# An antibody Fv against a Micrococcales anti-sigma factor antagonist

A proline at the start of a helix marked this site on a Micrococcales anti-sigma factor antagonist, presenting a nonpolar ring among strands and loops dotted with acidic residues. All structures and outcomes described here were computed, and none was measured.

Target sequence: MKLDVTPLDEAGAVIVPRGRLTLTTAPQLRDAVTDLVDAGRTRLVVDLGSLEFVDSSGLGALVGGLRTTRAAGGDLRLANAAPQVATVLRLTNLDRVLRVHDDAATAFSDG

Starting Fv: VH: QVQLQESGPGLVKPSETLSLTCTVSGFPVRFHYWHWVRQAPGKGLEWLGVIGIGGWTKYNTPFTSRLTISVDTSKNQFSLKLSSVTAADTAVYYCARNLSWALDHWGQGTLVTVSS VL: EIVLTQSPDFQSVTPKEKVTITCRASQSVLSYLHWYQQKPDQSPKLLIKHASTLQSGIPSRFSGSGSGTDFTLTINSLEAEDAATYYCQQGYSYPFTFGQGTKLEIK

Folding the sequences together gives this model.
Amino acid sequence: MKLDVTPLDEAGAVIVPRGRLTLTTAPQLRDAVTDLVDAGRTRLVVDLGSLEFVDSSGLGALVGGLRTTRAAGGDLRLANAAPQVATVLRLTNLDRVLRVHDDAATAFSDG
Amino acid sequence: QVQLQESGPGLVKPSETLSLTCTVSGFPVRFHYWHWVRQAPGKGLEWLGVIGIGGWTKYNTPFTSRLTISVDTSKNQFSLKLSSVTAADTAVYYCARNLSWALDHWGQGTLVTVSS
Amino acid sequence: EIVLTQSPDFQSVTPKEKVTITCRASQSVLSYLHWYQQKPDQSPKLLIKHASTLQSGIPSRFSGSGSGTDFTLTINSLEAEDAATYYCQQGYSYPFTFGQGTKLEIK
Repeated sequence: MKLDVTPLDEAGAVIVPRGRLTLTTAPQLRDAVTDLVDAGRTRLVVDLGSLEFVDSSGLGALVGGLRTTRAAGGDLRLANAAPQVATVLRLTNLDRVLRVHDDAATAFSDG
Repeated sequence: QVQLQESGPGLVKPSETLSLTCTVSGFPVRFHYWHWVRQAPGKGLEWLGVIGIGGWTKYNTPFTSRLTISVDTSKNQFSLKLSSVTAADTAVYYCARNLSWALDHWGQGTLVTVSS
Repeated sequence: EIVLTQSPDFQSVTPKEKVTITCRASQSVLSYLHWYQQKPDQSPKLLIKHASTLQSGIPSRFSGSGSGTDFTLTINSLEAEDAATYYCQQGYSYPFTFGQGTKLEIK
């Protein structure tokens, strides 16, 4: 899995996983979230537009990232989920806690 | 407001490379997914490809060997190069922005004619 | 590749009548089906996204419905300015694909 990070503003960043978010690649996402939070970036967006596949371990890493950012006083939000990924989030009821925004740049526009 | 404008040569010779640029205003190009779509005269719309955040690309199958989409964040532009063109590549070329997996903003389009 | 087939290809319609255009997908696209209007010598304009969500600034006489494989664009009281070609597009998976288009003429 390729994972890119782009600053969004002073306290935020966009994380862009590419390929497959699964058991073997979920630690890369967890580590990226932890490193960003430790560096003071606590308002994180995970852009899912380049993600081809996600399984239960990948979903767990997203939920874990949400908990890590909230524990630091921030939040983790999702953007651009491909239709199949958005469907998985809905079927697992994770869309109730991890709302998928239309684009990464405005995911924090409402606070 | 997001606005898009295509630019480039209107005439390209067969076997050469078609090169177009889309200039984006109103928003940094690095934060969205950007598409190219074309329309041959009197025909329907044909999706060519996309470039996303971080430079990820996906091309329509017939074009995978000839098409390159790239981004220049310093100029707030993204570009299309289509190599080895023929008369079949004569079309109006549009750049467009992705929002929620739809194309919500389009450039005005530019006609490219492939002719000797 | 997901093939979208529109019906009809062409329709001549009197003003104020109801117009219905259909789009059928070769496999389910869930609700990721969008409608565009293209007037002569203009770029396409997004009318409806996600099967039924009307874009800002689009008149309320336009509506969309459907899910899965069968979708409908409706113009409830056709106006002369609605003479255009209409395209459906699926955004469910790459490559994005368009229907072949439906040309509406007035009278």

Binder residues carry H: (heavy chain) or L: (light chain), and target residues have no prefix. Numbering is sequential along each chain, with no antibody scheme applied. Each step was made on, and compared with, the best design so far, called the template.

## Step 1: L:L30E

L:L30E gave a far better predicted binder and became the template. In CDR-L1, leucine had only grazed the helical Thr87, whereas glutamate hydrogen-bonded to it, probably a better match for its hydroxyl. Elsewhere, H:His32 gained a hydrogen bond to Asp103 and H:Tyr33 to the Ser50 backbone, while H:Leu99 lost contact with Asp103.

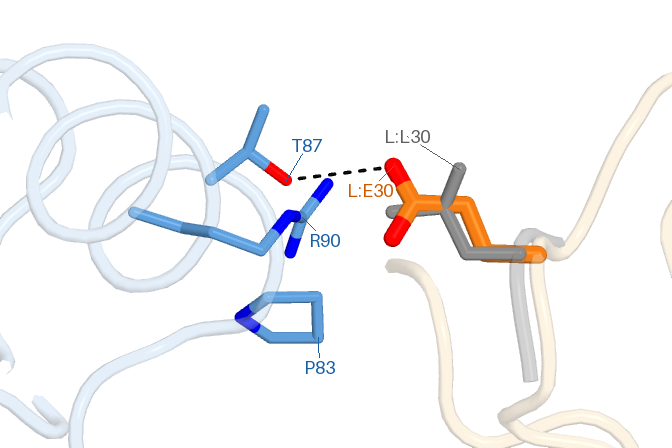
L:L30E is shown with the old side chain gray, the new one orange, and target Pro83, Thr87 and Arg90 blue. The close-ups each come from a single predicted structure, whose polar contacts are dashed; the discussion ignores those that don't recur across predictions.

## Step 2: L:Y32R

L:Y32R was computed to be strongly unfavorable. This CDR-L1 tyrosine had rested against Pro83, and with arginine the complex could not be modelled reliably. Aromatic faces pair well with proline rings, an arrangement that a flexible, charged side chain presumably could not reproduce.

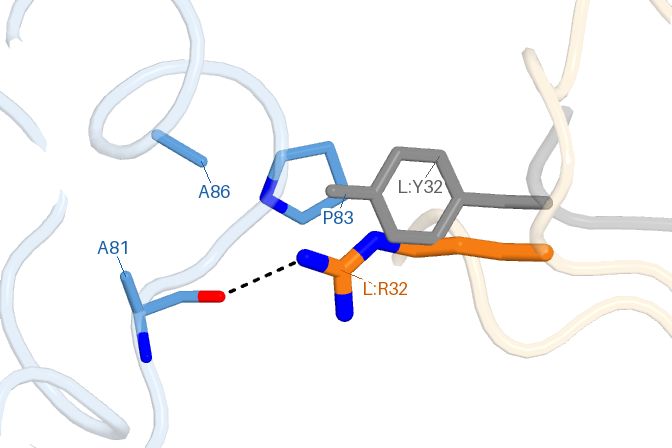
L:Y32R is shown with target Ala81, Pro83 and Ala86.

## Step 3: H:Y33R

With H:Y33R, the Fv was a much poorer predicted binder. The CDR-H1 tyrosine had hydrogen-bonded to Asp47 and Ser50 while lying against Asp47, Gly49 and Asn80. Arginine kept only the Asn80 contact and formed no salt bridge with Asp47, suggesting that geometry mattered more than complementary charge. H:Phe31 also lost contact with Val14.

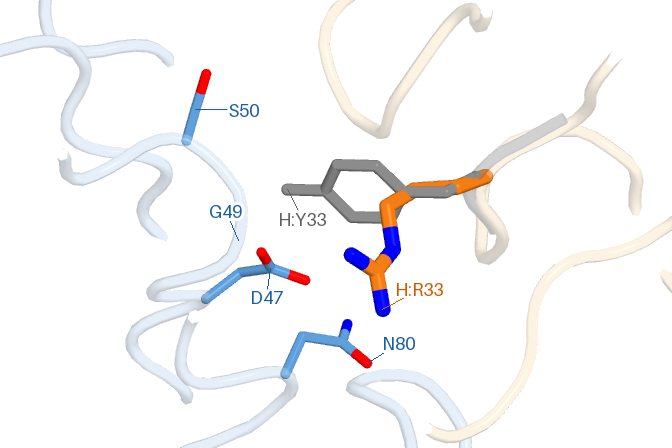
H:Y33R appears beside target Asp47, Gly49, Ser50 and Asn80.

## Step 4: L:Y32L

L:Y32L produced a far poorer predicted binder. Replacing the ring that met Pro83 with leucine left no dependable binding pose. Taken with the arginine result, this suggested a need for tyrosine's shape that hydrophobicity alone did not meet.

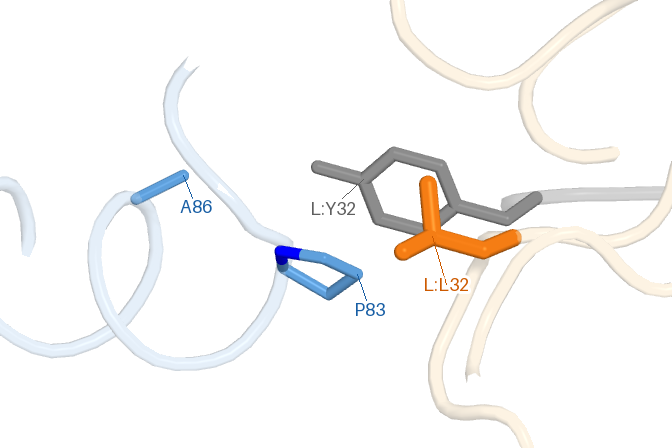
L:Y32L is drawn with target Pro83 and Ala86.

## Step 5: H:W56G and H:N98Q

Together, H:W56G and H:N98Q were computed to be favorable, and both entered the template. The CDR-H2 tryptophan had lain against Arg18 and Ser50, while glycine merely brushed Arg18. Neither H:Asn98 nor H:Gln98, in CDR-H3, touched the target consistently.

Elsewhere, H:Lys58 gained a salt bridge with Glu52, H:Leu99 regained Asp103, and H:Phe31 lost Val14. Removing the bulky ring may have let the lysine reach its partner, but neither mutation was tested alone, so the gain belonged to the pair.

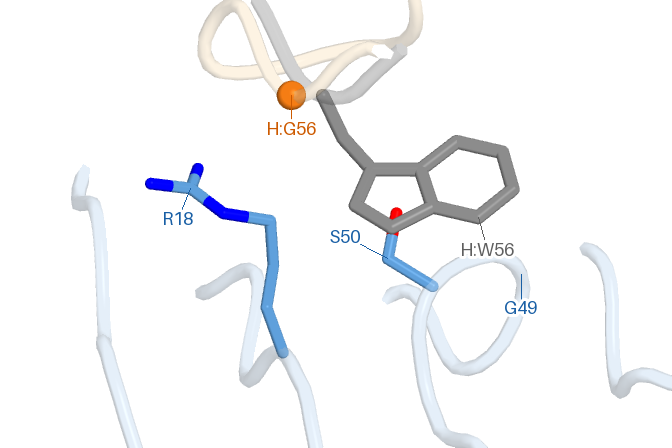
H:W56G is shown with target Arg18, Gly49 and Ser50.

## Step 6: H:L99Y

H:L99Y was computed to be about neutral, and the template stood. In CDR-H3, leucine had leaned on Asp103, and tyrosine leaned on Asp102 instead, apparently an even trade along this acidic loop.

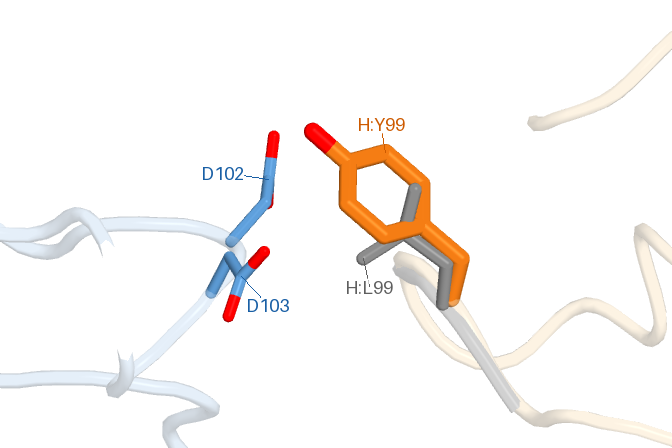
H:L99Y appears beside target Asp102 and Asp103.

## Step 7: H:Y33L

A much poorer predicted binder resulted from H:Y33L. Tyrosine had hydrogen-bonded to Asp47 and Ser50 and covered Gly49, but the leucine variant could not be placed with confidence. Losing both the hydroxyl and the flat ring was the likely cause.

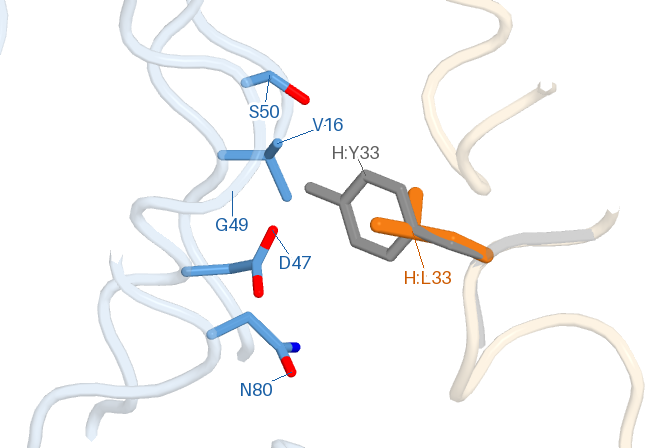
H:Y33L is laid onto the template's pose, with target Val16, Asp47, Gly49, Ser50 and Asn80.

## Step 8: H:W101I

H:W101I was computed to be highly unfavorable. The CDR-H3 tryptophan had spread across Gly49, Ala81, Ala82 and Pro83 and hydrogen-bonded to the Ala81 backbone. Isoleucine gave no reliable pose, plausibly because it could neither span that surface nor donate the bond.

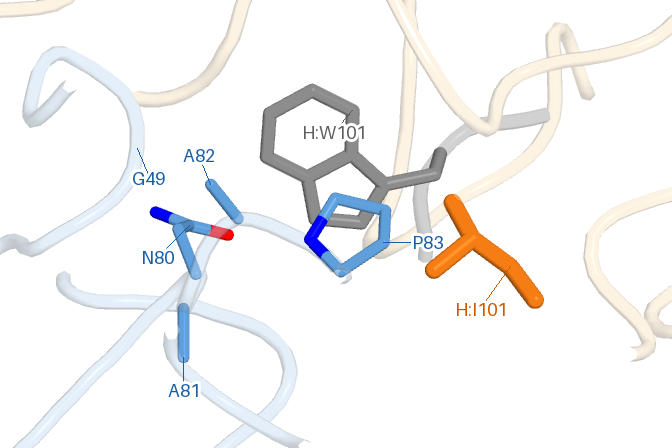
H:W101I is laid onto the template's pose, with target Gly49, Asn80, Ala81, Ala82 and Pro83.

## Step 9: H:W101M

H:W101M made a poorer predicted binder. Of tryptophan's contacts, methionine retained only Pro83, and H:Leu99 slipped off Asp103. The penalty was smaller than with isoleucine, perhaps because a longer, unbranched chain could still adapt to the proline.

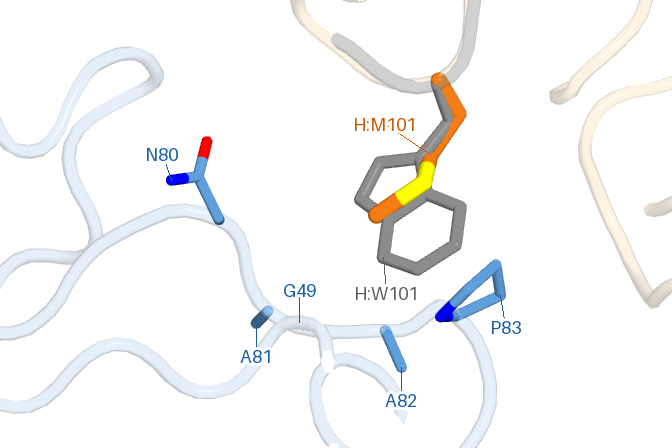
H:W101M is shown with target Gly49, Asn80, Ala81, Ala82 and Pro83.

## Step 10: H:W101L

The computed effect of H:W101L was strongly unfavorable. With leucine replacing the indole that had covered Gly49 and Ala81 through Pro83, no convincing complex emerged. As with isoleucine, a short, branched side chain seemed a poor substitute for a broad ring.

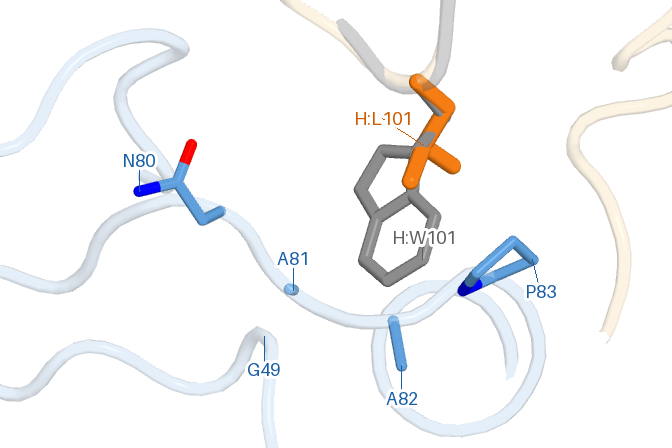
H:W101L is laid onto the template's pose, with target Gly49, Asn80, Ala81, Ala82 and Pro83.

## Step 11: H:F31H

H:F31H left predicted binding about the same and was not kept. Histidine preserved this CDR-H1 position's contacts with Leu8 and Ala105 and added a hydrogen bond to the Pro7 backbone. The cost of setting a polar ring against nonpolar residues may have offset that bond.

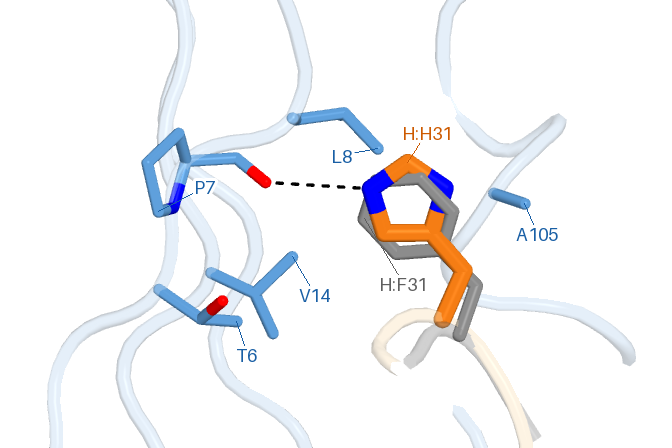
H:F31H is drawn with target Thr6, Pro7, Leu8, Val14 and Ala105.

## Step 12: H:S100R

H:S100R yielded a comparable predicted binder, so serine stayed. Its hydrogen bond from CDR-H3 to Asp102 gave way to a salt bridge and packing against the same residue. Desolvating and ordering a long arginine may have cost what the charge pairing gained.

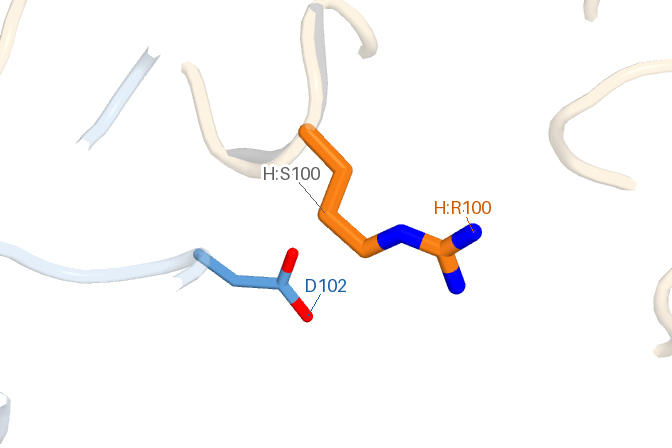
H:S100R appears beside target Asp102.

## Step 13: H:F31L

H:F31L gave a better predicted binder, which became the template. Leucine touched Leu8 and Ala105 just as phenylalanine had, so the contacts did not explain the gain. An aliphatic side chain may have fitted this nonpolar patch more comfortably than either ring.

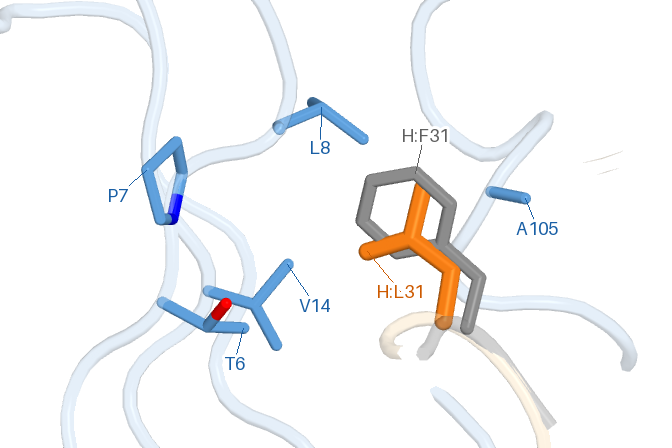
H:F31L is shown with target Thr6, Pro7, Leu8, Val14 and Ala105.

## Step 14: H:F27Y and L:Y92R

The pair H:F27Y and L:Y92R was computed to be roughly neutral and was not carried forward. H:Tyr27 in CDR-H1 still met Ala105, and L:Arg92 in CDR-L3 still met Pro83, while H:His32 lost its hydrogen bond to Asp103. L:Tyr92 thus seemed more replaceable than L:Tyr32, although the mutations could have masked each other.

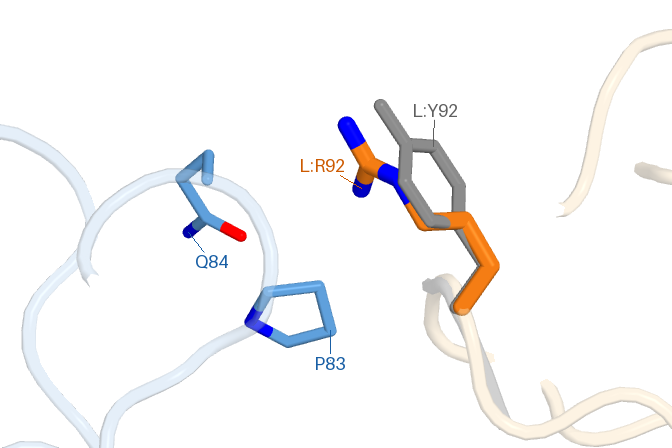
L:Y92R is drawn with target Pro83 and Gln84.

## Step 15: H:L99P

H:L99P was computed to be very unfavorable. Leucine had rested on Asp103, but the pose shifted and proline only skimmed Ala39. H:Phe27 lost Ala105, and H:Tyr33 lost its hydrogen bonds to Ser50. Since tyrosine had been tolerated here, proline's constrained backbone probably distorted CDR-H3.

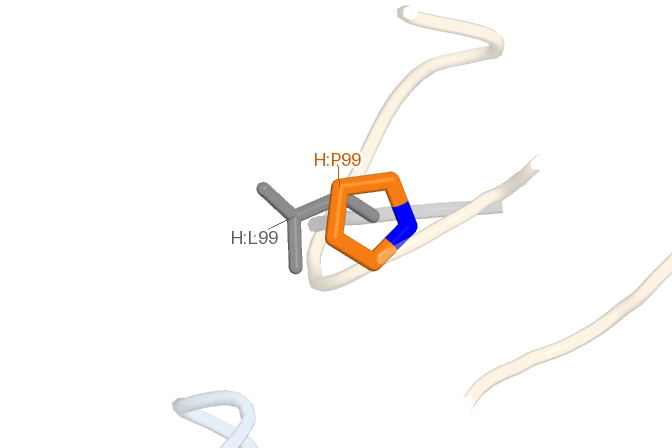
H:L99P is shown with the old binder laid onto the new pose and no target residue drawn.

## Step 16: H:Y33S

With H:Y33S, the design was a poorer predicted binder. Serine made no lasting target contact, its hydroxyl presumably falling short of Asp47 and Ser50, which tyrosine had reached. It cost less than arginine or leucine had on earlier templates, perhaps because a gap was easier to accommodate than ill-fitting bulk.

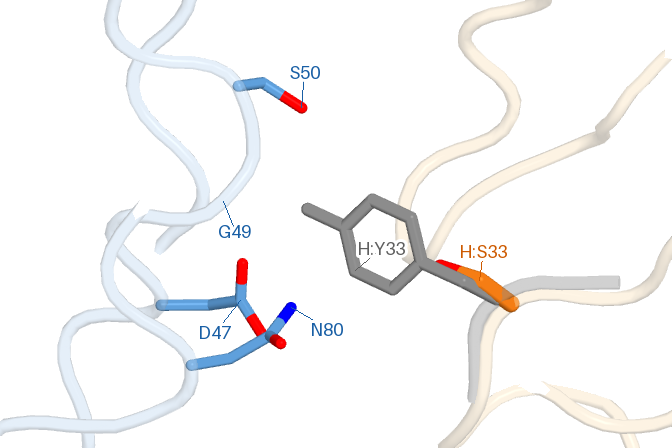
H:Y33S appears beside target Asp47, Gly49, Ser50 and Asn80.

## Step 17: H:L99Y

H:L99Y, now on the template containing H:Leu31, again changed predicted binding little and was not kept. This time tyrosine retained leucine's contact with Asp103 and added Asp102. H:His32 lost its hydrogen bond to Asp103, possibly cancelling any benefit.

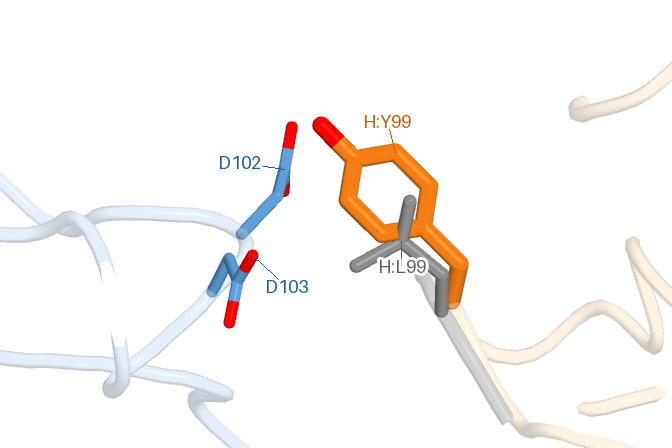
H:L99Y is shown with target Asp102 and Asp103.

## Step 18: L:S93N

L:S93N was computed to be essentially neutral, leaving the template unchanged. In CDR-L3, serine had hardly reached Gln84, whereas the longer asparagine hydrogen-bonded to it. H:Phe27 meanwhile lost Ala105, and the new bond may have offered little over hydrogen bonding to water.

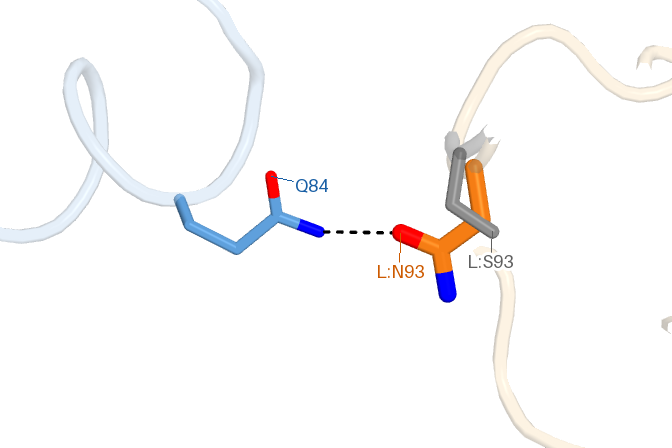
L:S93N is drawn with target Gln84.

## The final design and the target's preferences

The best design was the template from step 13, carrying L:L30E, H:W56G, H:N98Q and H:F31L. It was a far better predicted binder than the start, with a confidently modelled interface.

Final Fv: VH: QVQLQESGPGLVKPSETLSLTCTVSGFPVRLHYWHWVRQAPGKGLEWLGVIGIGGGTKYNTPFTSRLTISVDTSKNQFSLKLSSVTAADTAVYYCARQLSWALDHWGQGTLVTVSS VL: EIVLTQSPDFQSVTPKEKVTITCRASQSVESYLHWYQQKPDQSPKLLIKHASTLQSGIPSRFSGSGSGTDFTLTINSLEAEDAATYYCQQGYSYPFTFGQGTKLEIK

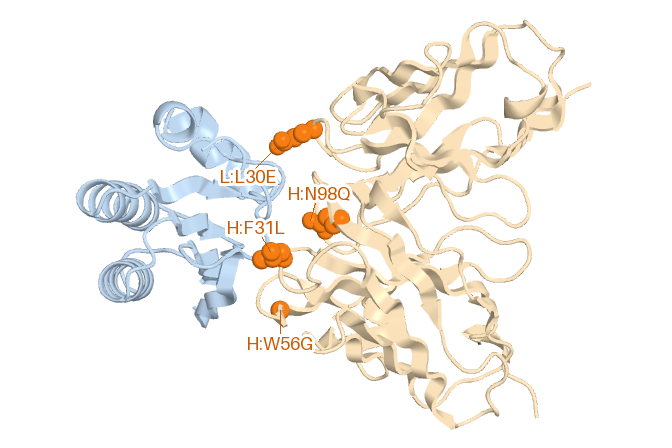
The whole final complex is shown with the target pale blue, the binder pale orange, and side chains that differ from the start as orange spheres.

The predictions favored an aromatic core: H:Tyr33 reaching Asp47 and Ser50, H:Trp101 covering Gly49 and Ala81 through Pro83 while bonding to the backbone, and L:Tyr32 against Pro83. Every replacement tried at these positions was computed to be unfavorable, though no other aromatic residue was tested.

Around that core, they favored a hydrogen-bond acceptor facing Thr87 (L:Glu30) and an aliphatic side chain against Leu8 and Ala105 (H:Leu31). They also favored H:Gly56 together with H:Gln98, a pairing accompanied by the salt bridge from H:Lys58 to Glu52.

Added polar contacts to Pro7, Gln84 or Asp102 brought no clear predicted gain. The models argued most strongly against arginine or leucine in place of the core tyrosines, branched aliphatics in place of H:Trp101, and proline in place of H:Leu99.